Exposed aromatic and aliphatic side chains lie among charged ones at this site on adenosylcobinamide kinase from Bacillota, so a binder must cover greasy surface without stranding polar groups away from water. The structures and outcomes here are model predictions, and experiments might show something different.

Target: MVLIIGGAYQGKTEAALEIAGKEPDRVMNRVHEWIRGRMEAGADQDEIRDELFAIAEHRKDMIFVADEIGCGIVPVDAFERKYRETAGRILCDLAKQADEVYRVVAGIPGKIKG

Starting antibody Fv: VH: EVQLQQSGAELVKPGASVKISCKASGYTFTSYHMNWVKQSRGKSLEWIGYINPKDGKTNYNQRFKGKATLTVDKSSSTAYIQLNSLTSEDSAVYYCARSSRRNKLILEYWGQGTSVTVSS VL: DIVMTQTTSSLSASLGDRVTISCRASQDVLYTLNWYQQKPDGTVKLLLYYYFARHSGVPSRFSGSGSGTDYSLTISNLEPEDIATYYCQQSYSPPATFGGGTKLEIK

In silico complex, binder last:
């Protein structure tokens, strides 16, 4: 599978859709927000990681798109700190499994793995 | 090979209580959450809640708090729902359903359903 | 609570047809949408999870698509055993909620 990361509003979705071509269903957008939602629903880090990896195993040509989490001021809220750590660890694990990883800056995708 | 066998149909009077069983086989009972779902005649499915058989912790749909109580017996691999203070609104088919491993709200395997009829 | 809407409550089609059943969520469920089949005898089984992933033993003629709030189940090459009611369900946030169901009949 493919992982596309970068800051918010950097053109990651457009890059993902270009890679997907005529198969837009390969794109799972906003994985960082999906992780947050699973946490808010009471899932722990291992459950969320295993759930995401099961999706990746079921469809091996998936393109995952996520914002890079952890830039800026460390949150004072305990949940936001845990979210930052959880999302970071899961996305690192996803990148290790990915065949290709792209980082998008100002609309320009750069391959950083593969 | 995963099977959930529910107890038989119940005909009960208003104000009574009923307890429905769901006997699990073909998997490790304590490794998966057990859900309960209500279906009134001609209507959609309503999620009642789930229970973790390992520690007995529950999560209820707010609409069923006070109406439904979920329990388990680990030694018999059986989950239970008790419905209290029955009214005609409680007449429905009740399903048990085992969660998927990774998402407690994905209902992977279902029992056959138990019909509860509340009539005077 | 997240409200799931299936605007088509019943659908008639012929054997061999392709049908599409729609489901709309009241808010974004971020791909966390499942499909269930309920046979006329009341038997319920999981068809698809994460909108597209087929559960074990589900034929490839069942497929799913969608994103955000709008999802669909497509059944190609209809067979007699496909007579059932189909429910969408979000597993994104408790309480889990179901659509009203779409009853499929074969002419």
């Amino acid at each position: 599978m493919v992982l596309i990361i970068g800051g918010a509003y950097q053109g990651k979705t457009e890059a993902a859709l270009e890679i997907a071509g005529k198969e837009p269903d390969r794109v799972m957008n906003r994985v960082h927000e999906w992780i947050r939602g699973r946490m808010e629903a009471g899932a722990d880090q291992d459950e969320i990681r295993d759930e995401l990896f099961a999706i990746a195993e079921h469809r091996k040509d998936m393109i995952f798109v996520a914002d890079e989490i952890g830039c800026g001021i460390v949150p004072v809220d305990a949940f936001e700190r845990k979210y930052r750590e959880t999302a970071g660890r899961i996305l690192c694990d996803l990148a290790k499994q990915a065949d290709e990883v792209y980082r998008v800056v100002a609309g320009i995708p750069g391959k950083i793995k593969g | 090979e995963v099977q959930l066998q529910q107890s038989g149909a119940e005909l009960v009077k208003p104000g009574a209580s009923v307890k429905i069983s769901c006997k699990a086989s073909g998997y490790t009972f304590t490794s998966y959450h057990m859900n309960w779902v209500k279906q009134s005649r001609g209507k959609s499915l309503e999620w009642i809640g789930y229970i973790n058989p390992k520690d007995g912790k529950t999560n209820y749909n707010q609409r069923f708090k006070g109406k439904a109580t979920l329990t388990v017996d680990k030694s018999s691999s059986t989950a239970y729902i008790q419905l209290n203070s029955l009214t005609s609104e409680d007449s429905a088919v009740y399903y048990c359903a085992r969660s998927s491993r990774r998402n407690k709200l994905i209902l992977e395997y279902w029992g056959q359903g138990t019909s509860v009829t509340v009539s005077s | 609570d997240i409200v799931m809407t299936q605007t088509t409550s019943s659908l008639s089609a012929s054997l061999g047809d392709r049908v599409t059943i729609s489901c709309r969520a009241s808010q974004d469920v971020l791909y966390t949408l499942n499909w269930y089949q309920q046979k006329p005898d009341g038997t319920v089984k999981l068809l698809l999870y994460y909108y597209f992933a087929r559960h074990s033993g589900v034929p490839s003629r069942f497929s799913g698509s969608g994103s955000g709030t709008d999802y669909s189940l497509t059944i190609s090459n209809l067979e007699p055993e496909d007579i059932a009611t189909y429910y969408c369900q979000q597993s994104y946030s408790p309480p889990a909620t179901f659509g009203g169901g779409t009853k499929l009949e074969i002419k």

Numbering runs sequentially along each chain. Antibody residues carry VH or VL, and unprefixed residues belong to the target. Initially, CDR-L1 lies against M28, R30, E33 and W34, CDR-L2 spans E51 to R59, CDR-L3 touches G37 and A41, and CDR-H3 meets the acidic stretch from E47 to E51. Each round edits the incumbent, the best design so far.

Round 1 pairs VH R102→L in CDR-H3 with VL Y92→F in CDR-L3. The model suggests that these edits raise affinity. The leucine gives up the arginine's contacts with E51 and D50, including a backbone hydrogen bond, and keeps only A54. The phenylalanine retains G37 while adding W34 and a backbone hydrogen bond to R38. That fuller fit may explain the gain, though neither edit is tested alone. Both carry forward.

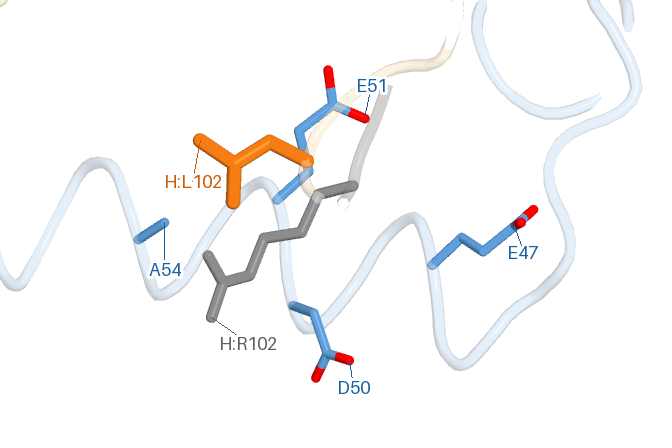
VH R102→L near D50, E51 and A54, with the old side chain gray, the new one orange and target residues blue. These views use one predicted model apiece and draw its polar contacts as dashes; only those that persist from model to model count as bonds in the text.

Round 2 tries VH K104→N in CDR-H3 and VL L30→Y in CDR-L1. The predicted binding outlook is negative. The neutral asparagine loses the salt bridge to E47. The tyrosine hydrogen-bonds to E33 and keeps W34, but leaves R30. Either loss could matter, and the incumbent stays.

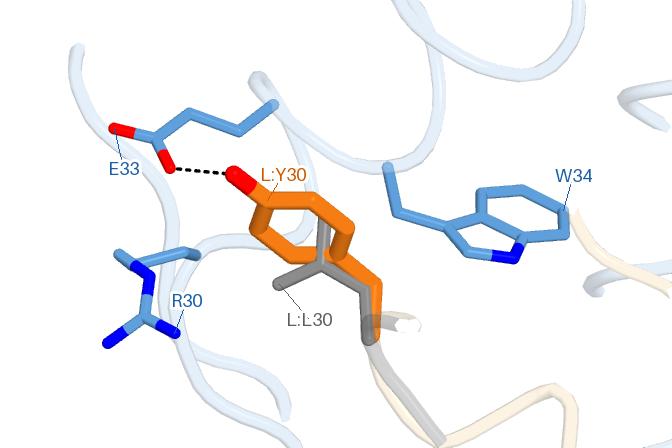
VL L30→Y beside R30, E33 and W34.

In round 3, with VL L30→I and VL F92→H, the complex is expected to form less readily. Isoleucine also lets go of R30, while the more polar histidine loses W34 and only grazes G37, R38 and A41. The VH K104 salt bridge disappears too. Thinner coverage around W34 is a plausible cause.

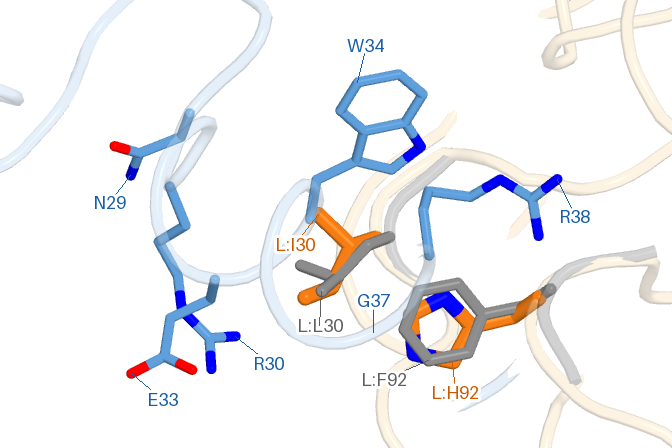
VL L30→I and VL F92→H with R30, E33, W34, G37 and R38.

Round 4 brings VH L102→K and, in CDR-L1, VL Y31→F, giving a weaker predicted hit than the incumbent. The lysine lies along D50, E51 and A54 without forming a salt bridge. The phenylalanine keeps M28 but loses N29 and the hydrogen bond to its backbone, and VL F92 slips off W34. The cost cannot be assigned to either edit.

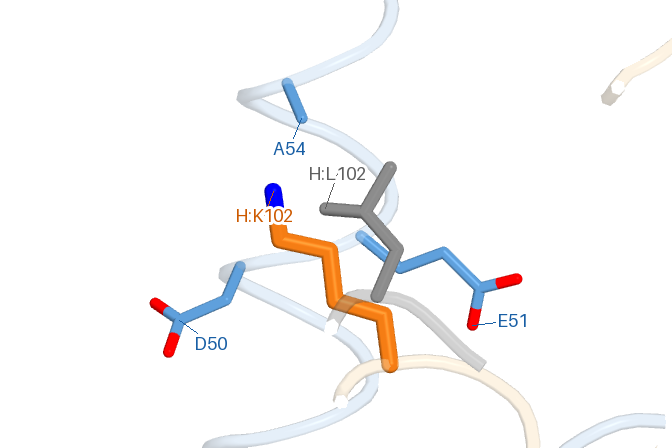
VH L102→K alongside D50, E51 and A54.

Round 5 combines VL L30→F and VL T32→D in CDR-L1, and modelled affinity rises. The ring keeps the leucine's partners, R30, E33 and W34. The aspartate preserves the threonine's hydrogen bond to W34 and adds a salt bridge to R38, which may offset sitting near the like charge of E51. Elsewhere, VL Y49 gains a hydrogen bond to H58, VL Y31 trades its N29 bond for contact with V27, and VH K104 releases E47. This design becomes the incumbent.

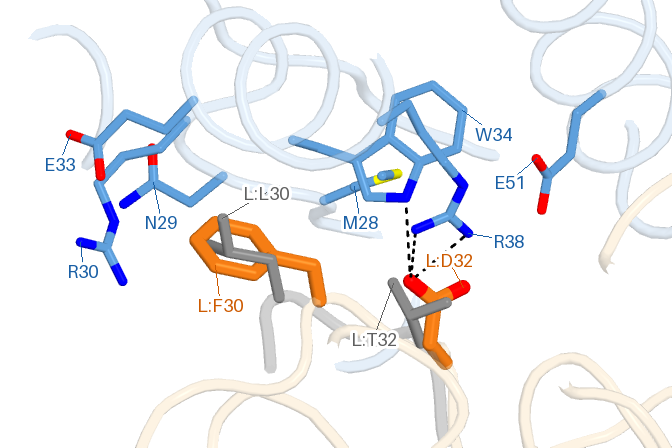
VL L30→F and VL T32→D among R30, E33, W34, R38 and E51.

Round 6 makes VL Y31→F alone, and the computed outlook for binding is positive. The tyrosine had been hydrogen-bonding to the backbone of D25 and V27 while touching M28 and M62. Without the hydroxyl, the ring settles among M28, W34, L52, I55 and F64, and VL F30 and VL Y51 also reach M28. Nonpolar burial probably repays the lost bonds. The same edit made only the M28 contact in round 4, so its value seems to depend on the surrounding residues. It carries forward.

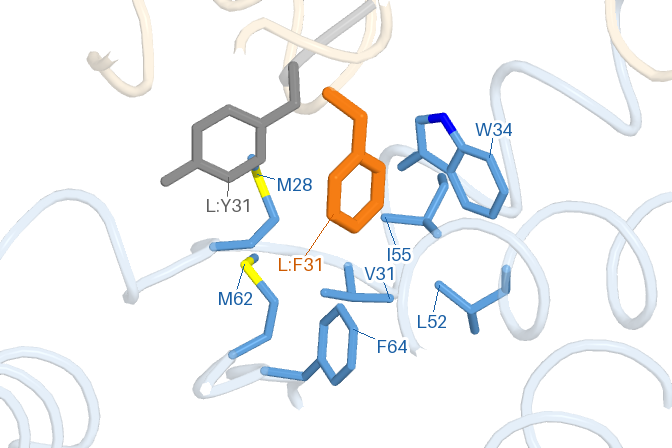
VL Y31→F with M28, W34, L52, I55, M62 and F64.

If the binder undergoes round 7's VH N103→G in CDR-H3 and VL Y50→T in CDR-L2, the complex is predicted to form far less readily. Both original side chains hydrogen-bond to E51, and the tyrosine also covers I55. Glycine makes no lasting contact, threonine merely brushes R59, and the antibody shifts on the target. Restoring the E47 salt bridge does not compensate, which suggests that the lost contacts help anchor the pose.

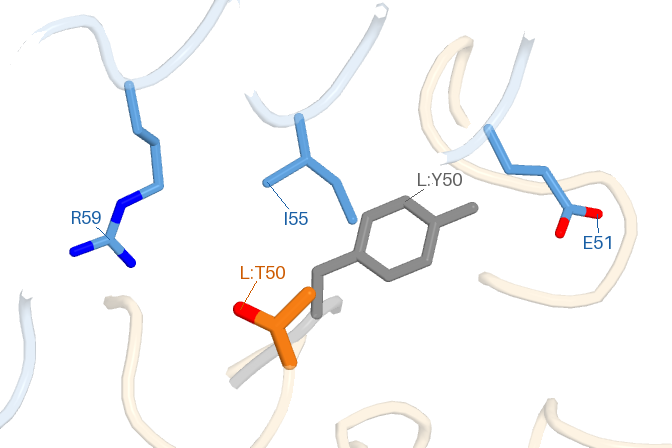
VL Y50→T near E51, I55 and R59.

Round 8, with VH L102→N and VL F52→Q in CDR-L2, yields a weaker computed hit. Asparagine touches E51 just as leucine does. Glutamine, however, abandons I55 and H58 and scarcely reaches R59, while VL F31 loses W34 and L52. The missing ring is the likelier cause, although the edits come together.

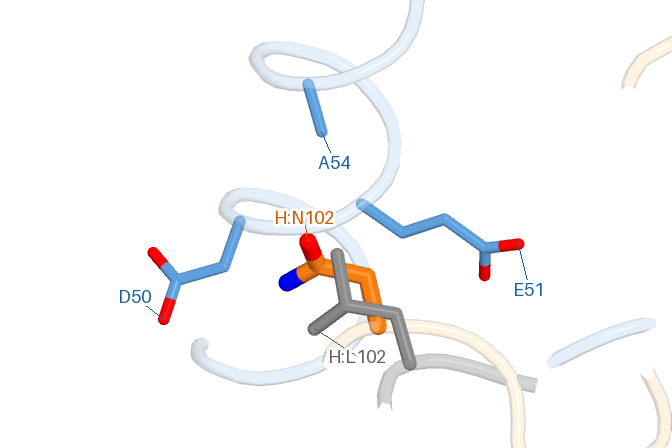
VH L102→N beside D50, E51 and A54.

Round 9 tests the reversion VL F30→L, which the model suggests leaves affinity far lower. Leucine still meets R30, E33 and W34 but misses M28, and VL F31 withdraws from L52 and F64. The ring at VL 30 thus appears to help seat its neighbor.

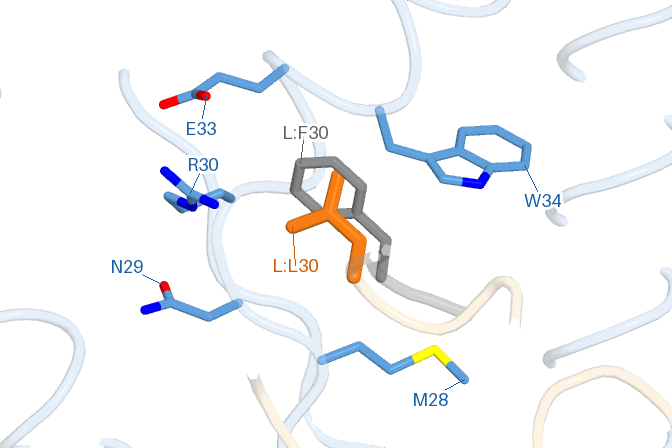
VL F30→L with M28, R30, E33 and W34.

For round 10's VL F92→V, the predicted outlook is negative. Valine loses W34 and G37, retaining only a glancing touch on R38, and VL F31 again leaves L52 and F64. Being nonpolar is apparently insufficient here without the reach of a ring.

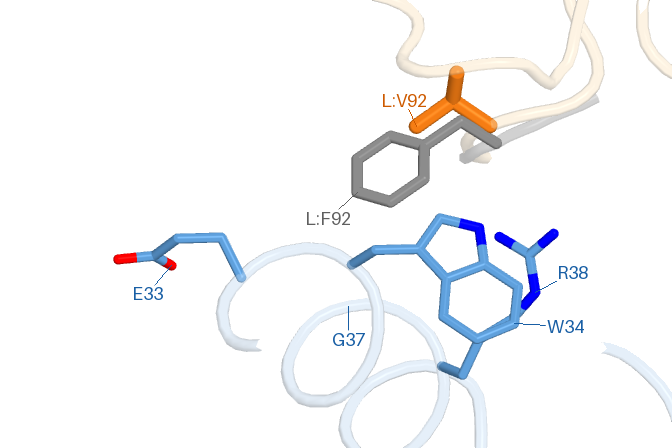
VL F92→V near W34, G37 and R38.

With VH N103→Y and VL F31→M in round 11, the complex is expected to form much less readily. The tyrosine rests against R38 and E51 but drops the hydrogen bond to E51. Methionine keeps only M28 from the nonpolar cluster, perhaps because a flexible chain fills it less well than a flat ring. Both edits may contribute.

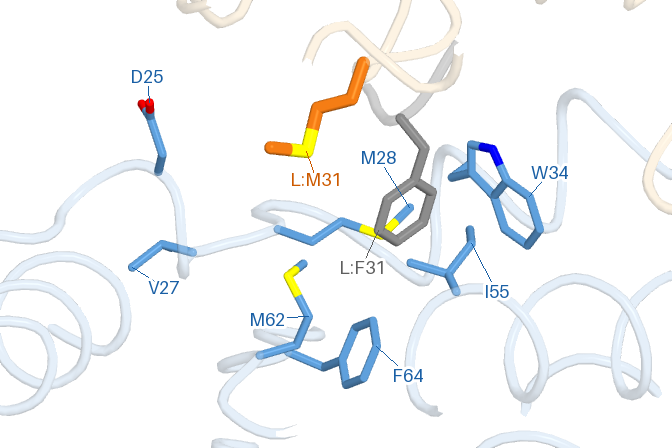
VL F31→M with M28, W34, I55 and F64.

Round 12 introduces VH N103→H and the framework edit VL Y49→F, giving a predicted hit comparable to the incumbent. Histidine swaps the hydrogen bond to E51 for one to R38, while VL D32 loses its salt bridge there. Phenylalanine stays against H58 without the hydroxyl's bond. Gains and losses may cancel, so the asparagine's bond to E51 looks replaceable. The incumbent stays.

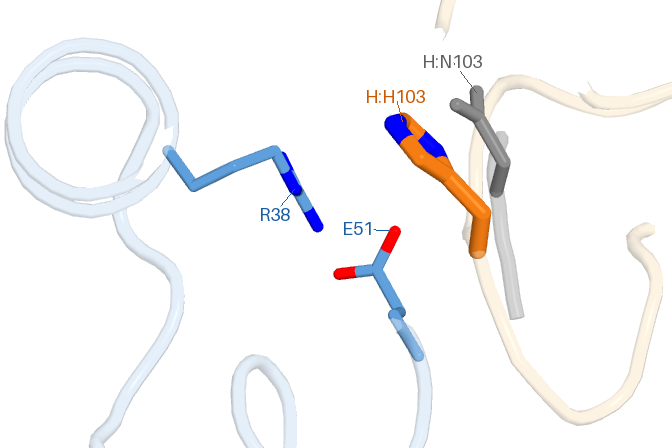
VH N103→H with R38 and E51.

Round 13 joins VL F30→Y with VL F92→S, and modelled affinity falls. The tyrosine keeps E33 and W34 but loses M28 and, as in round 2, R30. Serine, like valine, gives up W34 and G37. The hydroxyl at VL 30 may displace the ring, but the serine alone could account for the decline.

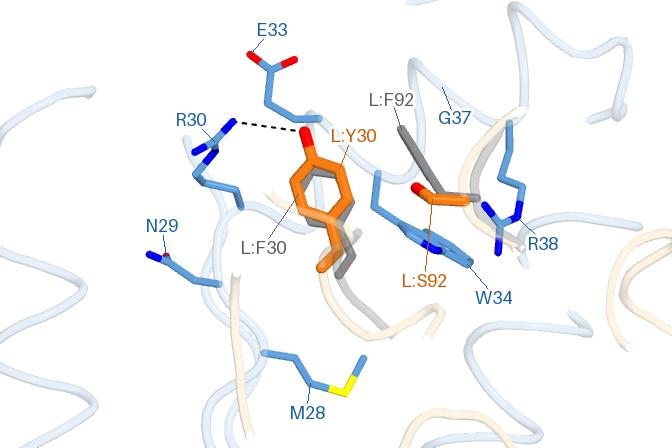
VL F30→Y and VL F92→S with M28, R30, E33, W34, G37 and R38.

Round 14 makes VL F52→H, and the computed binding outlook is negative. Histidine keeps R59 but loses I55 and H58, and VL F31 parts from W34 and L52. The echo of round 8 suggests that polar replacements loosen this whole patch.

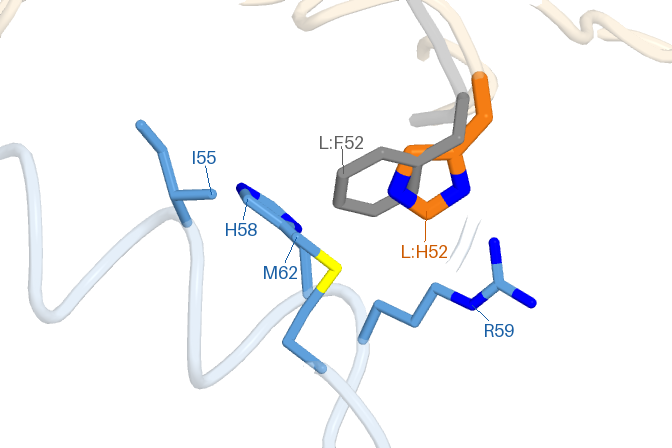
VL F52→H beside I55, H58 and R59.

The best design is the incumbent from round 6, predicted to bind far better than the start, with a confidently modelled interface. It carries VH R102→L and VL L30→F, Y31→F, T32→D and Y92→F.

Final sequence: VH: EVQLQQSGAELVKPGASVKISCKASGYTFTSYHMNWVKQSRGKSLEWIGYINPKDGKTNYNQRFKGKATLTVDKSSSTAYIQLNSLTSEDSAVYYCARSSRLNKLILEYWGQGTSVTVSS VL: DIVMTQTTSSLSASLGDRVTISCRASQDVFFDLNWYQQKPDGTVKLLLYYYFARHSGVPSRFSGSGSGTDYSLTISNLEPEDIATYYCQQSFSPPATFGGGTKLEIK

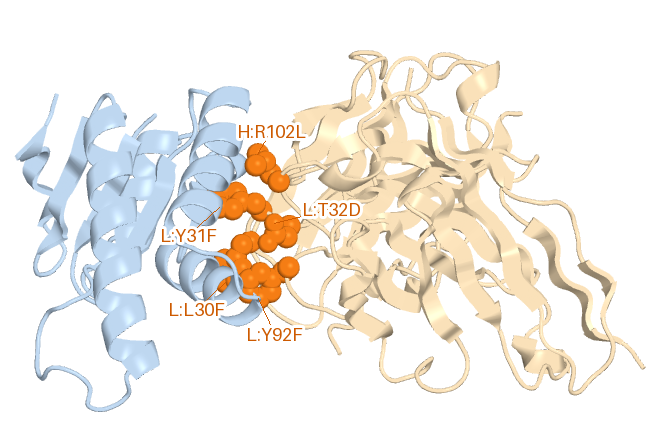
The final complex, with the target pale blue, the binder pale orange and the side chains changed from the start as orange spheres.

The predictions favor a binder that covers this target's nonpolar surface with phenylalanine: VL 30 across M28, R30, E33 and W34, VL 31 among M28, W34, L52, I55 and F64, VL 52 over I55 and H58, and VL 92 against W34 and G37. Single edits support each of these positions. Evidence for the polar contacts comes only from paired edits, and favors keeping VL D32 by W34 and R38, VL Y50 on E51, and a hydrogen-bonding side chain at VH 103. A positive charge at VH 102 and the salt bridge to E47 appear dispensable. The changes to avoid are smaller, more flexible or more polar replacements for the phenylalanines, and removing the hydrogen bonds to E51 all at once.